Sequence changes in a minibinder designed against DOPA 4,5-dioxygenase

The target is DOPA 4,5-dioxygenase.

Target sequence: MILRLPGLTSPPDSRQPTPMVPQESSSFMTDPASAYHAHIYFDQDSREAALTLREQVAAAFPDLEIGRFHEREVGPHPKWSCQIAFPLEAFGTLIPWLMANRGSLTIFLHPLTGDDLADHRDLACWLGREETLKLEMFGA

Starting binder sequence: SLEERYERAEGRKEVEFKGEIYKVFRYYDEKEGKYVAPIFNEEPGFIYAVQLKSPEEDLKKIAKEILEDYLN

Computed backbone of the complex, before any changes:
Amino acid sequence: MILRLPGLTSPPDSRQPTPMVPQESSSFMTDPASAYHAHIYFDQDSREAALTLREQVAAAFPDLEIGRFHEREVGPHPKWSCQIAFPLEAFGTLIPWLMANRGSLTIFLHPLTGDDLADHRDLACWLGREETLKLEMFGA
Amino acid sequence: SLEERYERAEGRKEVEFKGEIYKVFRYYDEKEGKYVAPIFNEEPGFIYAVQLKSPEEDLKKIAKEILEDYLN
Repeated sequence: MILRLPGLTSPPDSRQPTPMVPQESSSFMTDPASAYHAHIYFDQDSREAALTLREQVAAAFPDLEIGRFHEREVGPHPKWSCQIAFPLEAFGTLIPWLMANRGSLTIFLHPLTGDDLADHRDLACWLGREETLKLEMFGA
Repeated sequence: SLEERYERAEGRKEVEFKGEIYKVFRYYDEKEGKYVAPIFNEEPGFIYAVQLKSPEEDLKKIAKEILEDYLN
């Protein structure tokens, strides 16, 4: 079906049902990445809440790799953080769990595609309040 | 360049991780008002920076911890 674009005149009368224009457009789809990182963001005031959440993740998902509890800014992260590494197979269980249990903590998550800049900028997903990343290290 | 800054840095270190050599050094970041430690290897290699809690922190230990977290 026709997508309306800003600044264009109204589409012509189109009572036609949709064809997609060339069906082969689906052949350009990209498979999801097989691996992901989620970062629990926190600071001095939310430190204890973040520790509790980290412990709950470890208990609920004992097979996931959970990184160090960084009480300083590392890499692109503008807050203190703790990484959870997880495969695509865990995504559908972990992410809803985090939505329900993160409280007011921000979770930044992204795929691992091999392109660090795209992973952190274009493919980023935020649970809670978005933060501004330090992307200069990735060539931004 | 980052490599040129590393070559001049006092106390600079190298650390091996998964068969690759990573370089780490520290400098004072005037904008942030803190010491920072870049961690990198050959171009277009890995670049990551860590805020230091003190200017005397063990750069090899920090670099290994970061590499373990983000390259595993």

All structures and effects described here come from computational predictions evaluated at the binding interface, and none is measured.

The first variant carries E57D. Binder E57 lies in a loop and forms a salt bridge with target R72. The predicted effect of E57D on binding is strongly negative. The variant cannot be placed reliably on the target, and the starting design remains the parent sequence. Aspartate keeps the negative charge but is one methylene shorter, so it probably fails to reach the arginine.

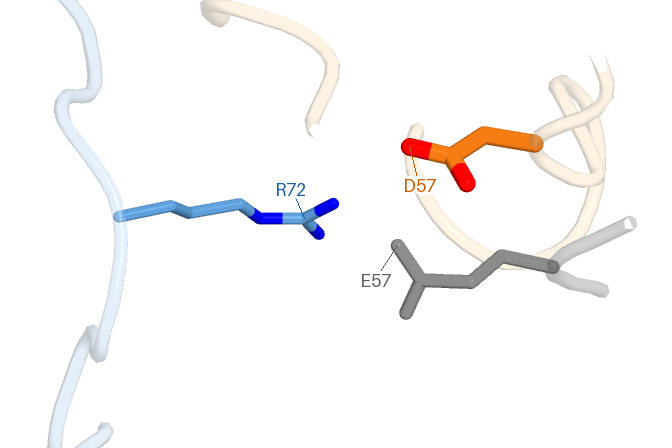
E57D near target R72, with the old side chain in gray, the new one in orange and target residues in blue. These views use one predicted model apiece and draw its polar contacts as dashes; the text goes by what most predictions agree on, which may be fewer bonds.

K60E reverses a charge in binder helix 2, where K60 has no persistent contact with the target. For binding, K60E is predicted to be beneficial, and the variant becomes the parent sequence. E60 makes no persistent contact either. Elsewhere, binder E65 loses its salt bridge with target R68, and binder D69 loses hydrogen bonds to target R68 and Q83. These contacts do not explain the gain, although a more negative binder may suit a site that presents both R68 and R72.

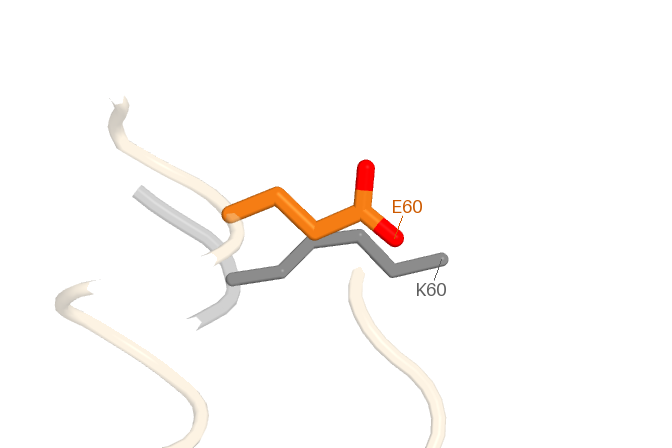
K60E, with no target residue close enough to be drawn.

The next variant combines K31E and D69L. Binder K31, in a loop, forms a salt bridge with target E136, while D69, in helix 2, rests against target R68 and pairs with its charge. The variant's predicted binding falls far below that of the parent sequence, and it is not kept. No dependable binding position emerges. K31E would set like charges together and D69L would remove a partner of the arginine, so either could be responsible.

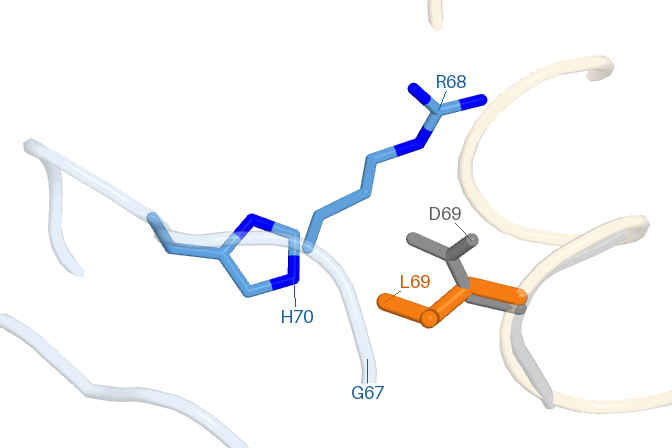
D69L laid onto the parent's pose, with target G67, R68 and H70.

E65W and D69E are made together in helix 2. Both original binder residues lie against target R68, and D69 also forms a salt bridge with it. The pair is expected to weaken binding greatly and is dropped. The model gives no trustworthy arrangement of the complex. A bulky indole may crowd the arginine, or the longer acid at position 69 may misplace its charge, but the two effects cannot be separated.

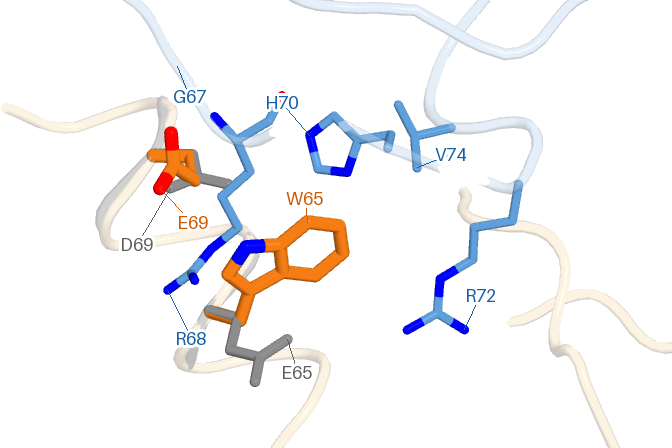
D69E and E65W laid onto the parent's pose, with target G67, R68, H70, R72 and V74.

Y70F removes the hydroxyl from binder Y70, a helix 2 residue in light contact with target H70, V74 and Q83. If Y70F is made, binding is predicted to be poorer, so tyrosine stays. F70 retains only a glancing contact with Q83. The hydroxyl may help settle the ring beside the polar histidine and glutamine.

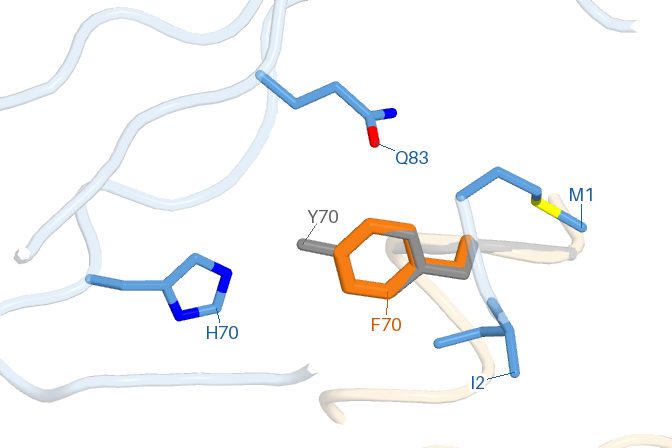
Y70F with target M1, I2, H70 and Q83, the old binder laid onto the new pose.

E57D is then tested in the parent sequence containing K60E, where binder E57 still forms its salt bridge with target R72. The computed effect on binding is again strongly negative, and the change is discarded. As before, the binder's position is uncertain. The same result in both backgrounds supports the inference that this pairing needs the length of glutamate.

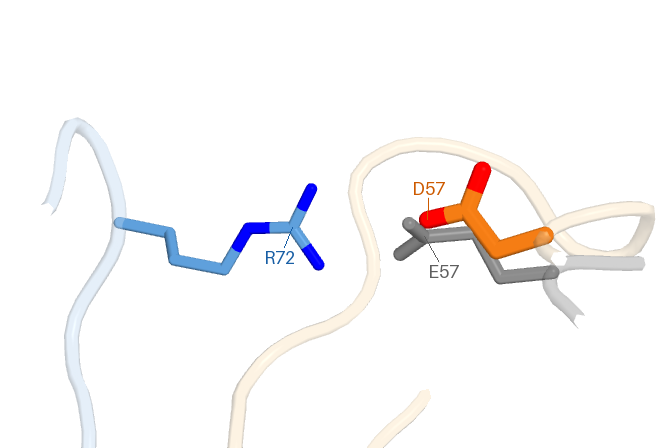
E57D beside target R72.

Another variant joins Q51M with I66V. Binder Q51, in strand 4, makes backbone hydrogen bonds with target R72 and E73 and lies against E73, while binder I66, in helix 2, grazes target H70 and V74. For binding, the combination is predicted to be harmful, and the parent sequence is retained. M51 preserves the contacts of glutamine, but V66 has no lasting contact. Binder D69 regains hydrogen bonds to target R68 and Q83, and binder E32 loses its salt bridge with target K134. The shorter side chain at 66 is a plausible cause, though this variant does not isolate it.

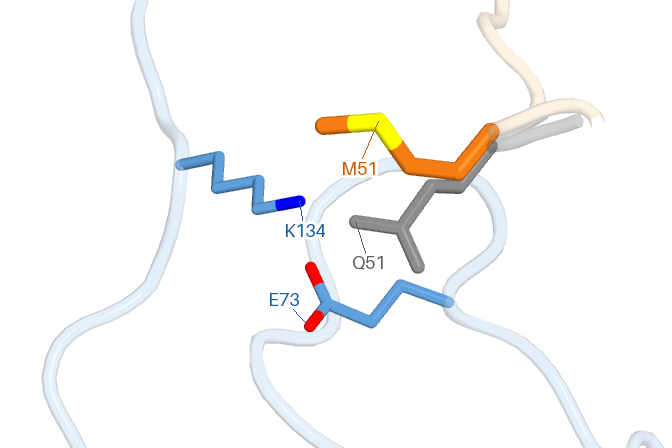
Q51M with target E73 and K134.

E65L places a hydrophobic side chain in helix 2, where binder E65 lies against target R68. The E65L variant is predicted to underperform the parent sequence and is not carried forward. Leucine still touches R68, so contact alone appears insufficient. An acid probably complements the arginine better, even when the two do not form a steady salt bridge.

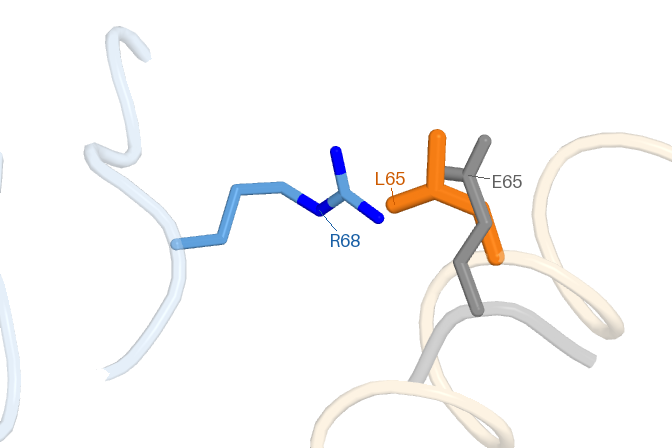
E65L beside target R68.

A49L enlarges a residue in strand 4, where binder A49 shares a backbone hydrogen bond with target G75. A49L is expected to weaken binding, and alanine stays. The hydrogen bond survives, but leucine adds no contact and the neighboring binder V50 loses its contact with target V74. The projecting side chain may disturb the close approach of the two backbones.

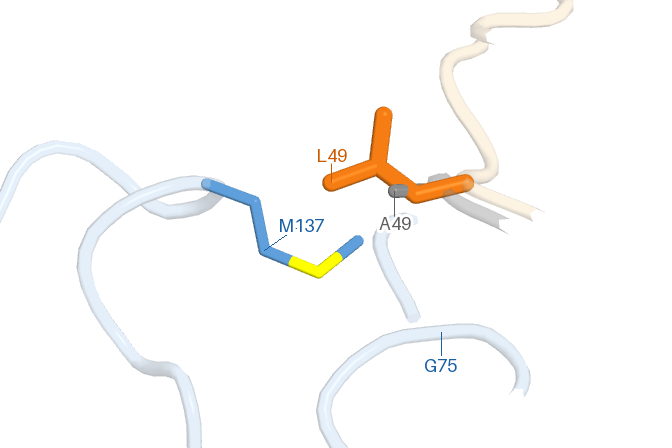
A49L with target G75 and M137.

Y48F and Q51E are introduced together in strand 4. Binder Y48 lies against target V74, G75, P76 and M137, and binder Q51 touches target E73 and makes backbone hydrogen bonds with R72 and E73. With both changes, binding is predicted to be better, and this variant becomes the parent sequence.

The binder shifts on the target, leaving F48 against V74 and G75 only. E51 keeps the backbone bonds, gains contact with R72 and adds a hydrogen bond to the E73 backbone, although its charge sits near that of E73. Binder K34 now forms a salt bridge with target E73, binder K53 bonds to the backbone of target E71, and binder Y70 bonds to target H70, while the bridge from binder E32 to target K134 is lost. The gain may come from this reseating and cannot be assigned to either change alone.

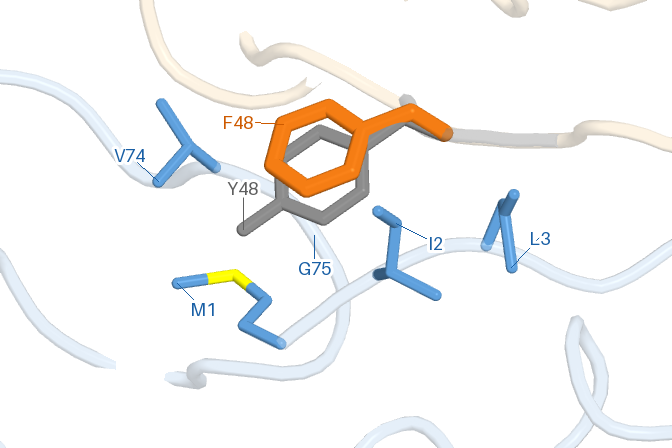
Y48F with target M1, I2, L3, V74 and G75, the old binder laid onto the new pose.

E51D shortens the new acid in strand 4, where binder E51 touches and hydrogen-bonds to target R72 and E73. The predicted effect of E51D on binding is strongly negative, so glutamate stays. The variant has no well-defined placement on the target. Aspartate holds its charge closer to the backbone, where it may be less able to avoid E73, and it is also less suited to a strand.

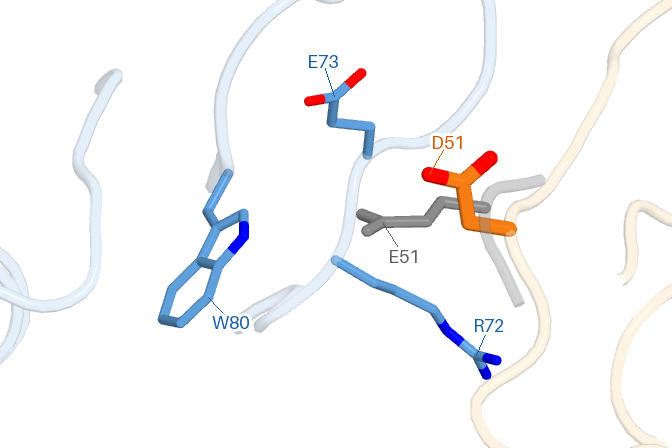
E51D with target R72, E73 and W80.

I66V is now made alone, at the helix 2 position where binder I66 brushes target H70 and V74. For binding, I66V is predicted to be harmful, and it is not kept. V66 has no persistent target contact. Binder E51 loses its contact with target R72, and the hydrogen bond to target H70 comes from binder D69 instead of Y70. The extra carbon of isoleucine seems to help seat the helix, which would also fit the earlier variant containing I66V.

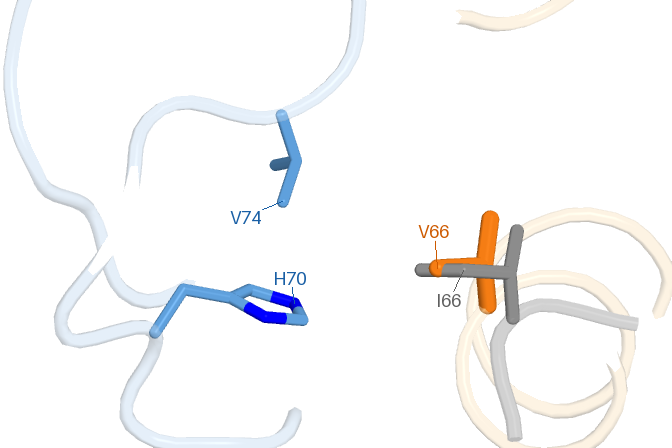
I66V with target H70 and V74.

E42P alters a binder loop in which E42 makes no lasting contact with the target. The variant's predicted binding parallels that of the parent sequence, which stays in place. P42 also remains out of contact, and the loop apparently tolerates both the lost charge and the more rigid backbone.

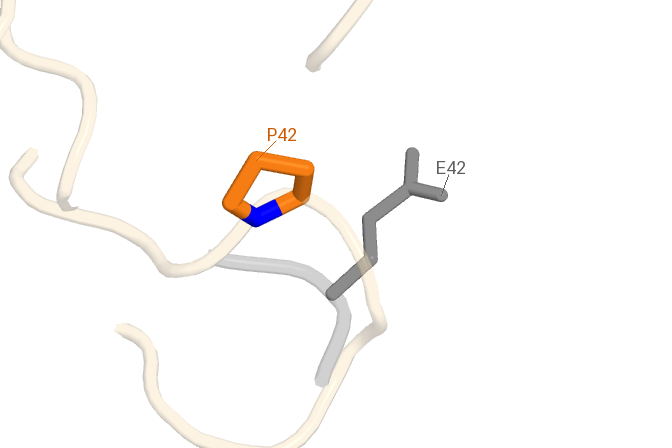
E42P, the old binder laid onto the new pose, with no target residue close enough to be drawn.

F48Y and E51S are combined in strand 4. Binder F48 rests on target V74 and G75, and binder E51 touches and hydrogen-bonds to target R72 and E73. The pair is expected to weaken binding and is set aside. Y48 recovers contact with target P76 and M137, and S51 keeps the hydrogen bonds but no longer lies against R72 or E73. The binder shifts, losing the bonds from its K53 to target E71 and from its Y70 to target H70. Either change could be the cause, but the wider contact of tyrosine does not ensure a better prediction.

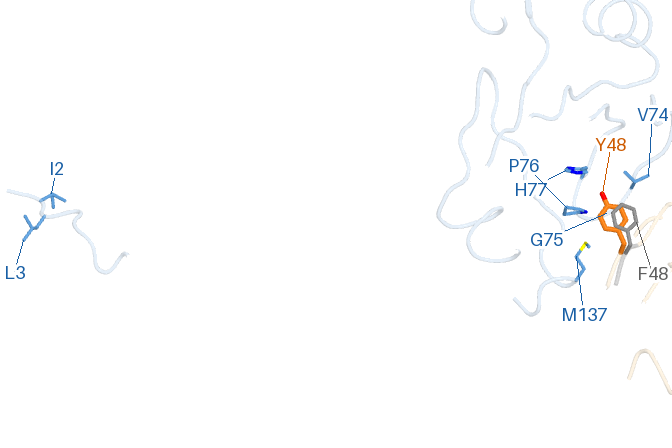
F48Y with target I2, L3, V74, G75, P76, H77 and M137.

A49P introduces proline into strand 4, at the position where binder A49 makes its backbone hydrogen bond with target G75. If A49P is made, binding is predicted to be much better, and the variant becomes the parent sequence. P49 keeps the hydrogen bond, presumably through its carbonyl because proline has no amide hydrogen, and its ring now presses against target G75 and M137. The compact ring probably fills space beside the glycine without pushing the chains apart, and it may also hold the backbone in a suitable shape.

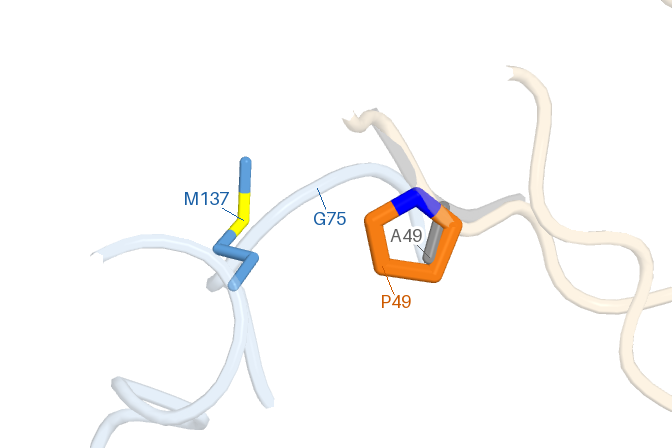
A49P with target G75 and M137.

E51Q restores the original glutamine in strand 4, where binder E51 hydrogen-bonds to the backbones of target R72 and E73 and lies near the charge of E73. The computed effect of E51Q on binding is neutral, and the parent sequence keeps E51. Q51 retains these bonds and adds one to the E73 side chain. Binder E32 regains its bridge with target K134 and binder V50 touches target R72, but the links from binder K34 to target E73 and from binder K53 to target E71 disappear, and K53 approaches the like charge of R72. These exchanges appear to balance. A charge at 51 is thus dispensable here, which hints that Y48F mattered more in the earlier gain, although the background now differs.

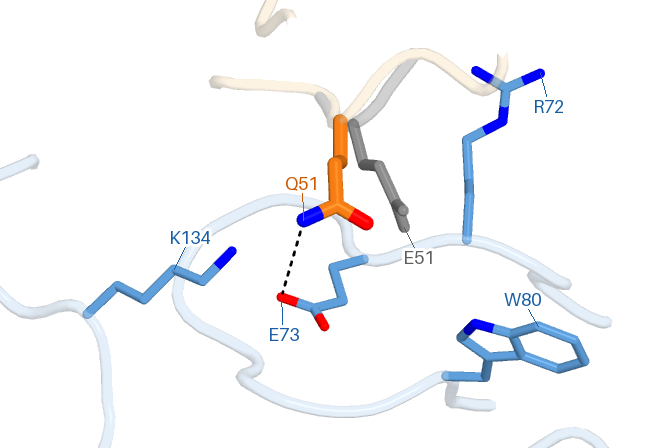
E51Q with target R72, E73, W80 and K134.

P49L replaces the strand 4 proline, which bonds to the backbone of target G75 and fits against G75 and M137. For binding, P49L is predicted to be very harmful, so proline stays. L49 keeps the backbone bond but loses the close fit to both residues. As with A49L, added hydrophobic bulk seems unhelpful when it projects away from the backbone.

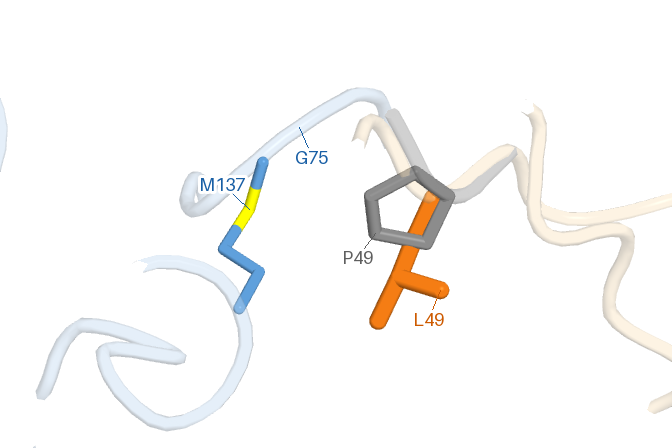
P49L with target G75 and M137.

E57R and E65A are made together. Binder E57 forms the loop salt bridge with target R72, and binder E65, in helix 2, lies against target R68 and once more forms a salt bridge with it. This variant is predicted to underperform the parent sequence by a wide margin and is dropped. Its position on the target cannot be modelled with confidence. R57 would face a like charge and A65 would leave R68 with less compensation, so both changes may contribute.

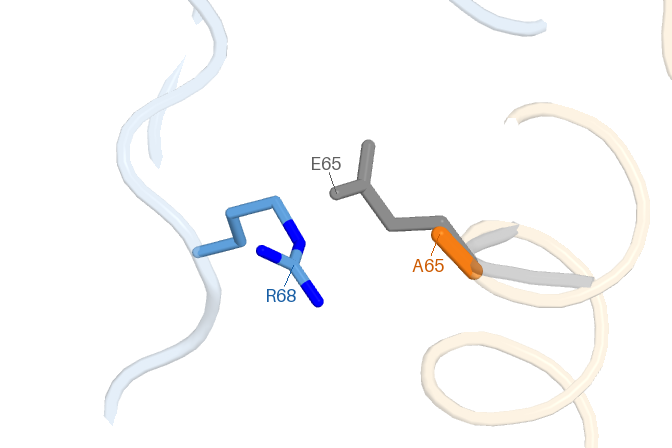
E65A laid onto the parent's pose, with target R68.

P49I puts a branched side chain in strand 4, where binder P49 bonds to target G75 and nestles against G75 and M137. P49I is expected to weaken binding greatly and is not retained. I49 preserves the backbone bond but loses the ring's contacts, and a regained salt bridge between binder E32 and target K134 does not make up the difference. With leucine and isoleucine giving similar results, the advantage of proline probably lies in its shape and rigidity more than its hydrophobicity.

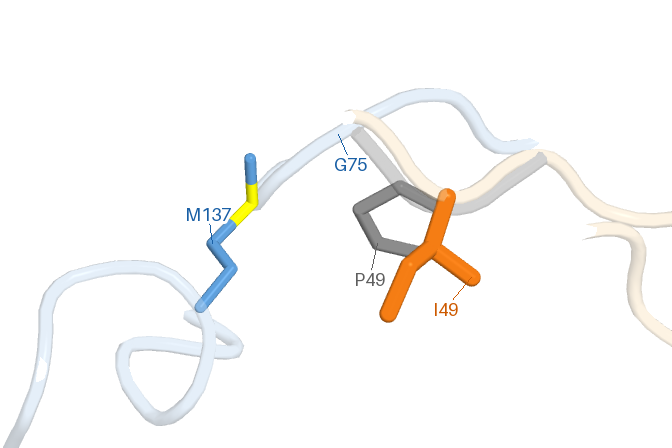
P49I with target G75 and M137.

The best design overall carries Y48F, A49P, Q51E and K60E. Its interface is modelled with confidence, and its predicted binding is far better than that of the starting design.

Final binder sequence: SLEERYERAEGRKEVEFKGEIYKVFRYYDEKEGKYVAPIFNEEPGFIFPVELKSPEEDLEKIAKEILEDYLN

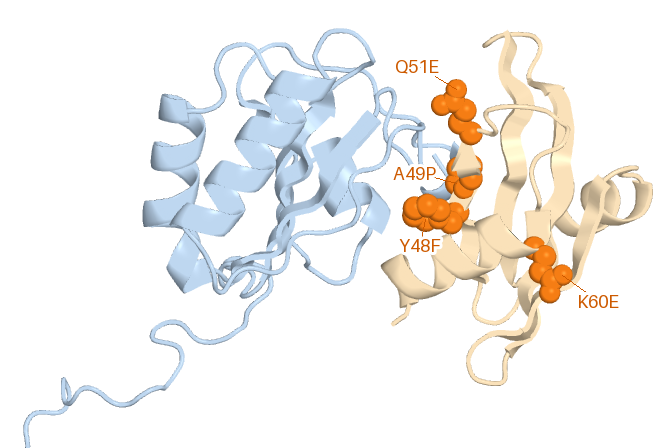
The whole final complex, with the target in pale blue, the binder in pale orange and side chains that differ from the start as orange spheres.

The predictions favor a binder whose strand 4 makes backbone hydrogen bonds along the target loop from R72 to G75. Binder position 49 is best filled by proline, fitted against target G75 and M137, and position 48 by an aromatic ring over target V74 and G75, with phenylalanine present in the best design. Position 51 accepts glutamate or glutamine beside target E73. With glutamate, binder K34 pairs with E73 and binder K53 bonds to the backbone of target E71.

The predictions also favor acids facing the target's arginines, with binder E57 reaching R72 and binder E65 and D69 meeting R68, although position 69 is changed only in combination. Binder I66 and Y70 are worth keeping despite their light contacts, and glutamate is preferred to lysine at binder position 60, outside direct contact. The binder changes to avoid are aspartate at 51 or 57, leucine or isoleucine at 49, valine at 66, phenylalanine at 70, and loss of the negative charge opposite either arginine.